The target was the sulfurtransferase TusA from Alphaproteobacteria.

Target sequence: MADLEVDALGLLCPLPVLRLRKRMAPLPSGATVVLLADDPAAQIDVPHFCAEGGHEFLGVEGHAYSLRKG

Starting nanobody (VHH), numbered sequentially along the chain: EVQLVESGGGVVQPGGSLRLSCAASGFTFSNALLYWYRQAAGIERELIASISLRGIPYYVDSVKGRFTISRDNSENTMYLQMNSLRAEDTGLYYCAARERSYGDFIRGVDYWGQGTLVTVSS

All structures and binding outcomes described here were predicted computationally, and none was measured.

## Step 1: p.Leu53Tyr

With p.Leu53Tyr in CDR2, the modelled interface deteriorated sharply relative to the starting design, which remained the incumbent. The binder's Leu53 had only grazed target Leu9. The variant could not be placed reliably on the target, so poor accommodation of the larger ring was only a possible explanation.

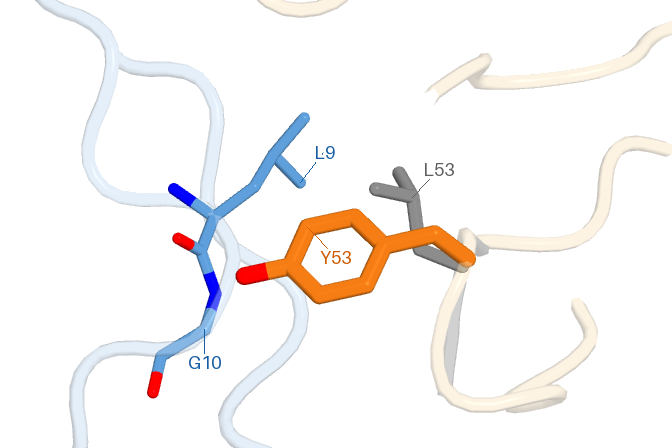
The p.Leu53Tyr site with target Leu9 and Gly10, showing the old side chain in gray, the new one in orange and target residues in blue. Dashes in these pictures mark polar contacts in a single prediction; only those that persist from model to model count as bonds in the text.

## Step 2: p.Ser52Tyr

The CDR2 mutation p.Ser52Tyr underperformed the incumbent in silico by a wide margin. Serine had hydrogen-bonded to target Asp38 and fitted against both Asp38 and His63. Tyrosine gave no dependable binding pose, plausibly because its ring needed more room and carried its hydroxyl too far out to replace the serine's.

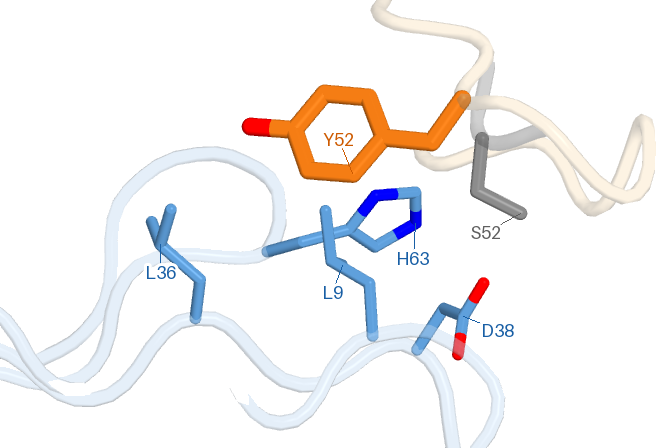
Close-up of p.Ser52Tyr with target Leu9, Leu36, Asp38 and His63.

## Step 3: p.Leu53Glu

After p.Leu53Glu in CDR2, the modelled interface deteriorated, and the incumbent stayed. Leucine had made marginal contact with target Leu9, whereas the variant's placement was uncertain. A carboxylate may have been unwelcome beside a hydrophobic residue on an already acidic surface.

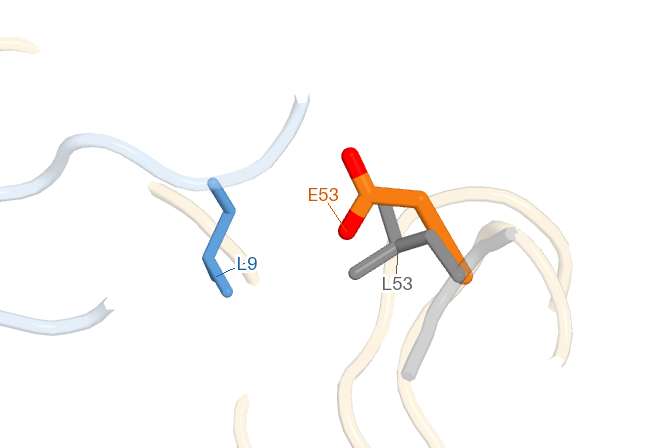
Mutation p.Leu53Glu, shown with target Leu9.

## Step 4: p.Tyr58Trp

The variant carrying p.Tyr58Trp in CDR2 outperformed the incumbent in silico and replaced it. Both aromatic side chains lay against target Glu61 and Gly62, where a strand runs into a loop. Since the partners were unchanged, the gain may have come from the broader indole covering this patch more fully, including the backbone that glycine leaves accessible.

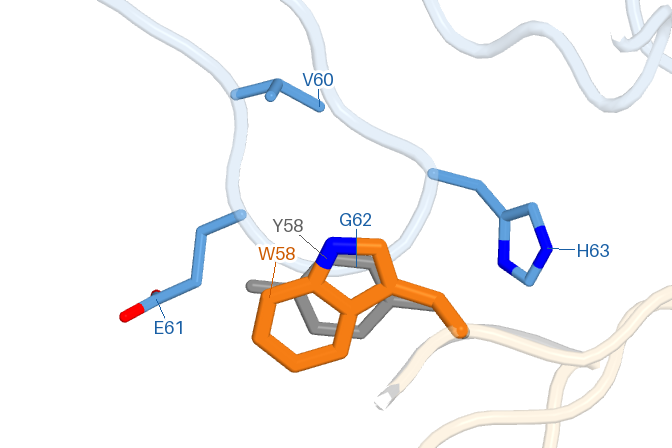
The p.Tyr58Trp site with target Val60, Glu61, Gly62 and His63.

## Step 5: p.Arg54Val

Introducing p.Arg54Val in CDR2 left the modelled interface about level with the incumbent's, and it was not adopted. Arginine had formed a salt bridge with target Asp38 and rested against Gly10, while valine only brushed Asp38. The bridge apparently contributed little on balance, perhaps because its attraction was offset by the cost of ordering and desolvating a long, charged side chain.

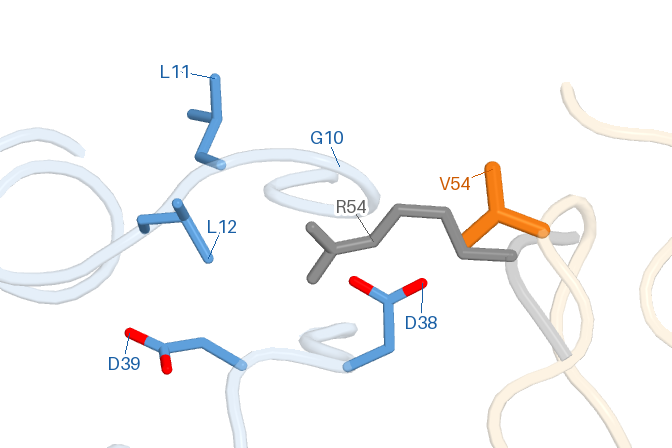
Close-up of p.Arg54Val with target Gly10, Leu11, Leu12, Asp38 and Asp39.

## Step 6: p.Ile106Tyr

In CDR3, p.Ile106Tyr roughly matched the incumbent in silico and was not carried forward. The incumbent's Ile106 had contacted target Ala2 and Glu5, but tyrosine scarcely reached Glu5. Elsewhere, binder Asp104 gained a salt bridge with target Arg23, which may have compensated for the lost packing.

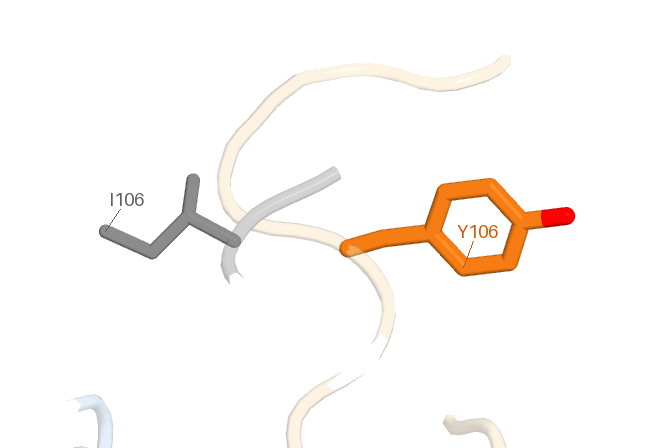
Mutation p.Ile106Tyr, with the old binder overlaid on the new pose and no target residue near enough to draw.

## Step 7: p.Ser52Phe

The modelled interface deteriorated severely with p.Ser52Phe in CDR2, so serine was retained. Phenylalanine could not supply the side-chain hydrogen bond to target Asp38, and no trustworthy pose emerged. Together with the tyrosine result, this suggested that the space beside target Asp38 and His63 was too tight for a ring.

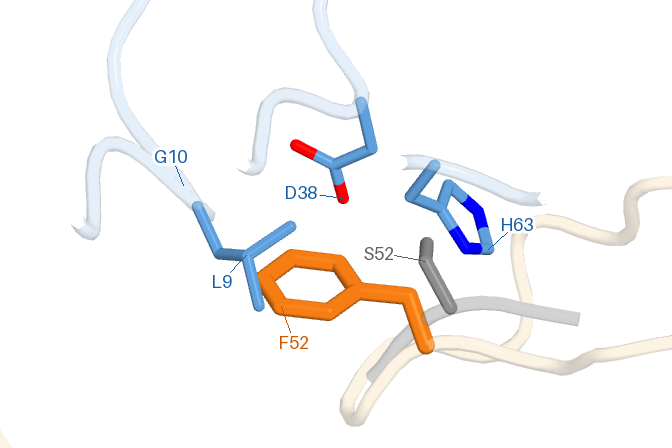
The p.Ser52Phe site with target Leu9, Gly10, Asp38 and His63.

## Step 8: p.Asp110Lys

With p.Asp110Lys in CDR3, the modelled interface improved greatly, and Lys110 joined Trp58 in the new incumbent. Neither aspartate nor lysine made persistent contact with the target, but other contacts in the loop changed. Binder Phe105 gained packing against target Leu9 and Leu36, while binder Arg100 lost its contact with Leu9. Binder Asp104 also came close to target Asp7, a normally unfavorable pairing of like charges.

The charge reversal may have shifted CDR3 so that Phe105 could reach the leucines, or made the binder a better electrostatic match for the acidic site. The contacts did not distinguish between these explanations.

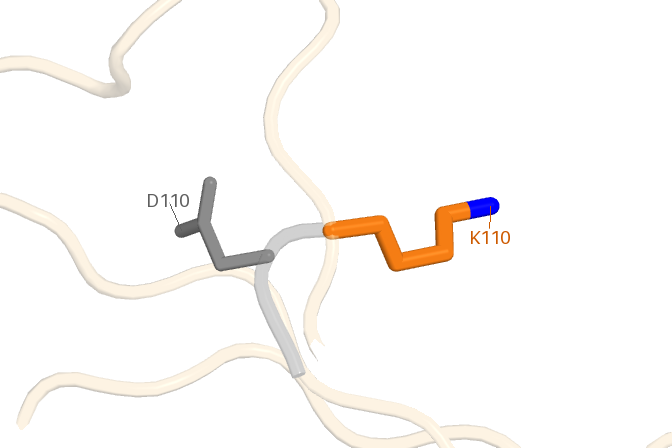
Close-up of p.Asp110Lys, with no target residue close enough to be shown.

## Step 9: p.Leu53Arg

Against the incumbent, p.Leu53Arg in CDR2 underperformed heavily in silico and was dropped. Where leucine had just skimmed target Leu9, arginine packed against it and formed a salt bridge with Asp7. However, binder Trp58 lost its packing with target Glu61, and binder Phe105 lost its packing with target Asp7. These losses may have outweighed both the new contacts and the separation of binder Asp104 from the like-charged Asp7.

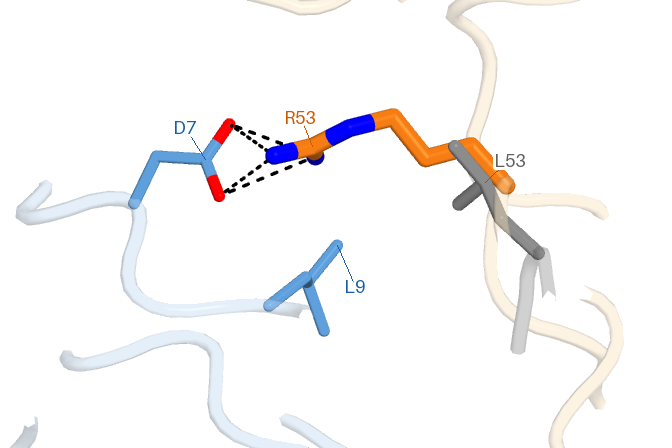
Mutation p.Leu53Arg, shown with target Asp7 and Leu9.

## Step 10: p.Ser50Leu

The CDR2 mutation p.Ser50Leu made the modelled interface deteriorate steeply, and the incumbent stood. Serine had hydrogen-bonded to target His63, which a leucine side chain cannot do. Added bulk may also have mattered, although the variant's pose was too uncertain to show this.

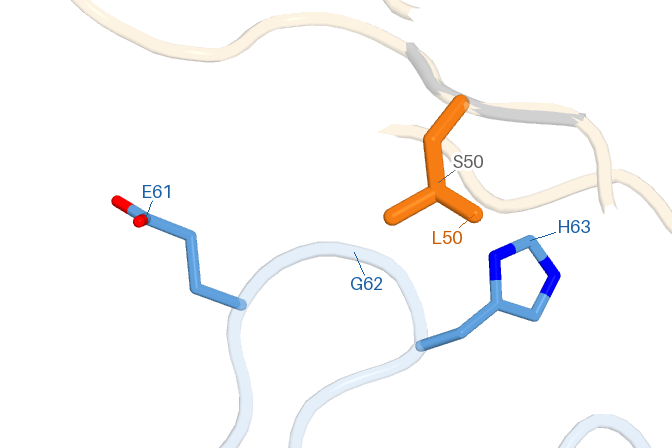
The p.Ser50Leu variant overlaid on the earlier design's pose, with target Glu61, Gly62 and His63.

## Step 11: p.Arg100Leu

In silico, p.Arg100Leu in CDR3 greatly underperformed the incumbent and was not kept. The salt bridge to target Asp7 gave way to hydrophobic contact with Leu9. Binder Phe105 lost its packing against both of those residues, while binder Asp104 left the vicinity of Asp7 and settled against target Arg23. Leucine thus appeared to cost both a useful charge pair and the seating of the nearby ring.

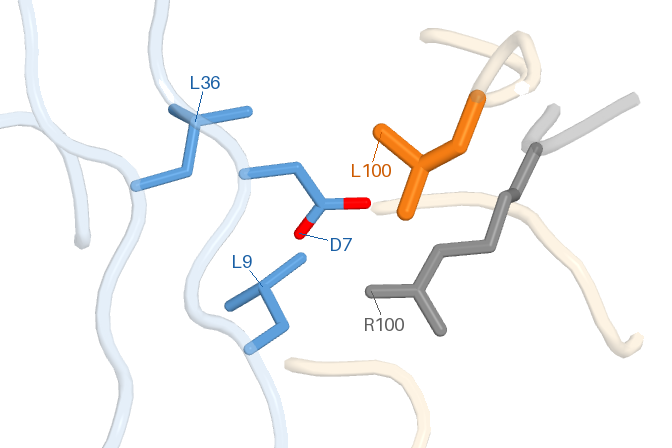
Close-up of p.Arg100Leu with target Asp7, Leu9 and Leu36.

## Step 12: p.Ser52Leu

When p.Ser52Leu was introduced in CDR2, the modelled interface deteriorated drastically, leaving the incumbent in place. No reliable complex was predicted. Like the aromatic replacements, leucine was much larger than serine, which supported the inference that the site beside target Asp38 and His63 needed a small hydrogen-bonding residue.

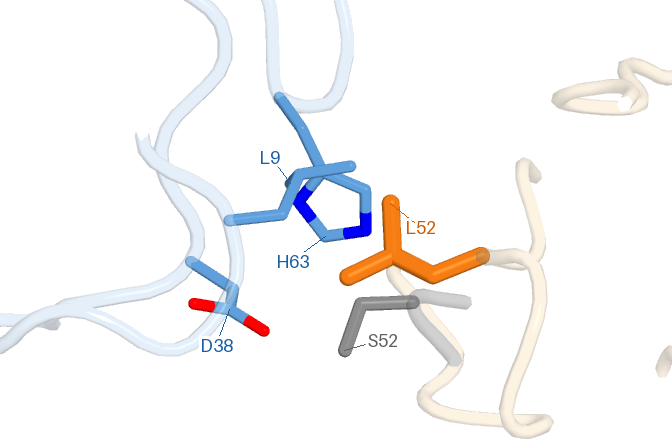
The p.Ser52Leu site with target Leu9, Asp38 and His63.

## Step 13: p.Arg100Lys

The CDR3 variant p.Arg100Lys underperformed in silico, so the incumbent kept its arginine. Lysine preserved the salt bridge to target Asp7, which may explain why the setback was smaller than with leucine. The contacts did not account for the remaining gap, though arginine's longer reach and flat guanidinium group could offer better geometry for pairing with a carboxylate.

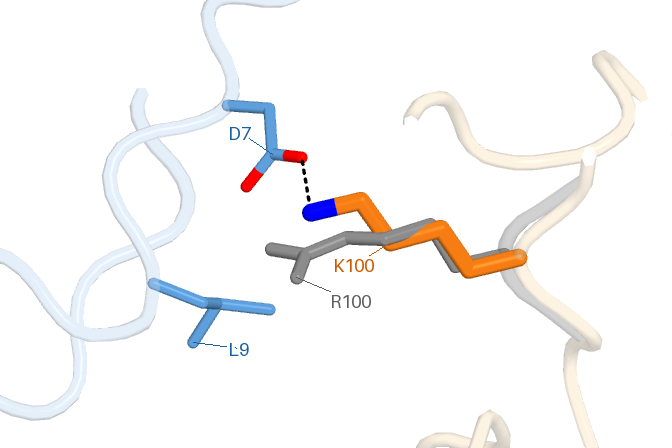
Mutation p.Arg100Lys, shown with target Asp7 and Leu9.

## Step 14: p.Arg107Tyr

With p.Arg107Tyr in CDR3, the modelled interface deteriorated, and the mutation was set aside. Both residues lay against target Met1 and hydrogen-bonded to the backbone of Ala2, but only arginine also contacted Glu5. Losing that contact, along with a positive charge near an acidic strand, was a likely cause.

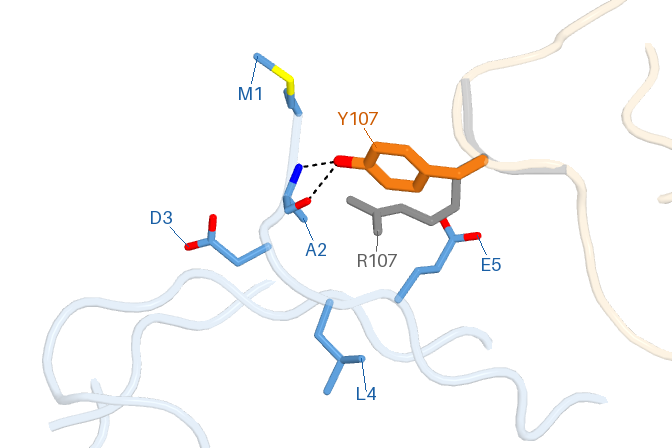
Close-up of p.Arg107Tyr with target Met1 through Glu5.

## Step 15: p.Phe105Trp

The CDR3 mutation p.Phe105Trp underperformed the incumbent in silico and was not retained. Tryptophan kept the packing against target Asp7, Leu9 and Leu36 and added a hydrogen bond to Asp7, while binder Asp104 no longer sat near that like charge. These seemingly favorable changes did not explain the outcome.

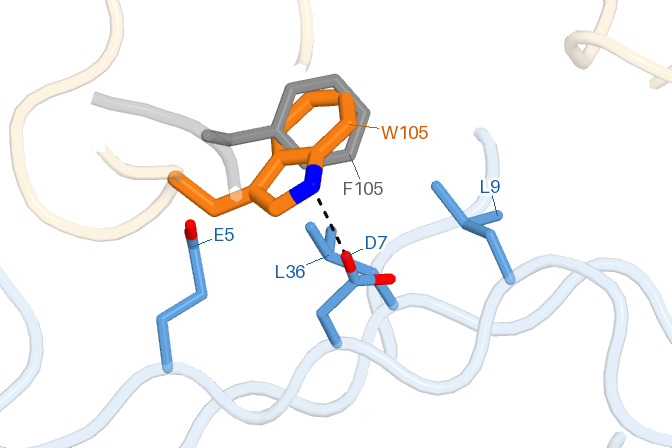
The p.Phe105Trp site with target Glu5, Asp7, Leu9 and Leu36.

## Step 16: p.Ser50Phe

Following p.Ser50Phe in CDR2, the modelled interface deteriorated sharply, and the incumbent was unchanged. The hydroxyl that had bonded to target His63 was gone, and the variant could not be positioned with confidence. As with leucine here, lost polarity and added size could each have been responsible.

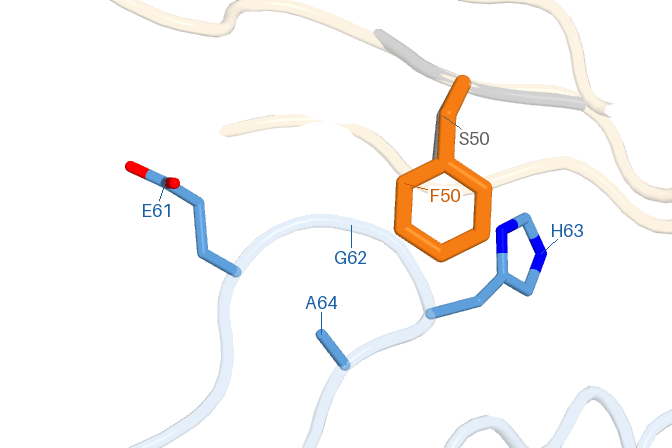
The p.Ser50Phe variant overlaid on the earlier design's pose, with target Glu61, Gly62, His63 and Ala64.

## The resulting design

The best design carried p.Tyr58Trp and p.Asp110Lys. It far outperformed the starting nanobody in silico, and its interface was predicted with confidence.

Final sequence: EVQLVESGGGVVQPGGSLRLSCAASGFTFSNALLYWYRQAAGIERELIASISLRGIPWYVDSVKGRFTISRDNSENTMYLQMNSLRAEDTGLYYCAARERSYGDFIRGVKYWGQGTLVTVSS

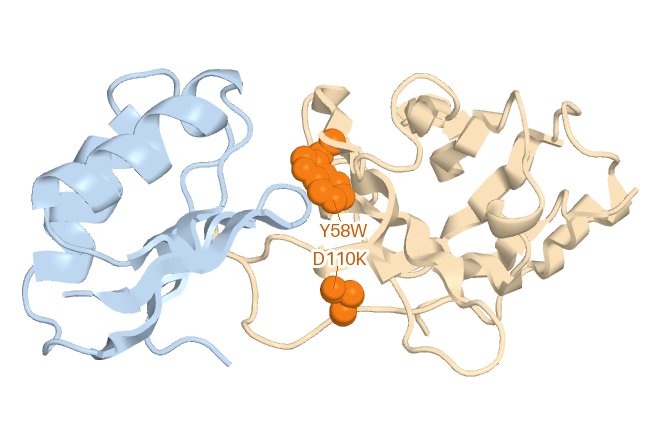
The whole final complex, with the target in pale blue, the binder in pale orange and the side chains that differ from the start as orange spheres.

## What the predictions favored

In CDR2, the predictions favored small hydrogen-bonding residues, with Ser50 facing target His63 and Ser52 facing Asp38, and a broad aromatic, Trp58, over target Glu61 and Gly62. Binder Leu33, Leu47 and Ile56 added packing around this area but were never varied.

In CDR3, they favored positive charge toward the acidic strand, with Arg100 paired to target Asp7 and Arg107 lying along Met1, Ala2 and Glu5. The untested binder Arg98 also formed a salt bridge with Glu5. Phenylalanine was preferred to tryptophan at position 105, over target Leu9 and Leu36, and lysine was strongly preferred to aspartate at 110 despite having no steady contact. Positions 54 and 106 each tolerated the replacement tried.

The predictions argued against bulky side chains at binder positions 50 and 52, against tyrosine, glutamate or arginine in place of Leu53, and against giving up Arg100 or Arg107. An extra salt bridge or hydrogen bond was not enough by itself to improve the modelled interface.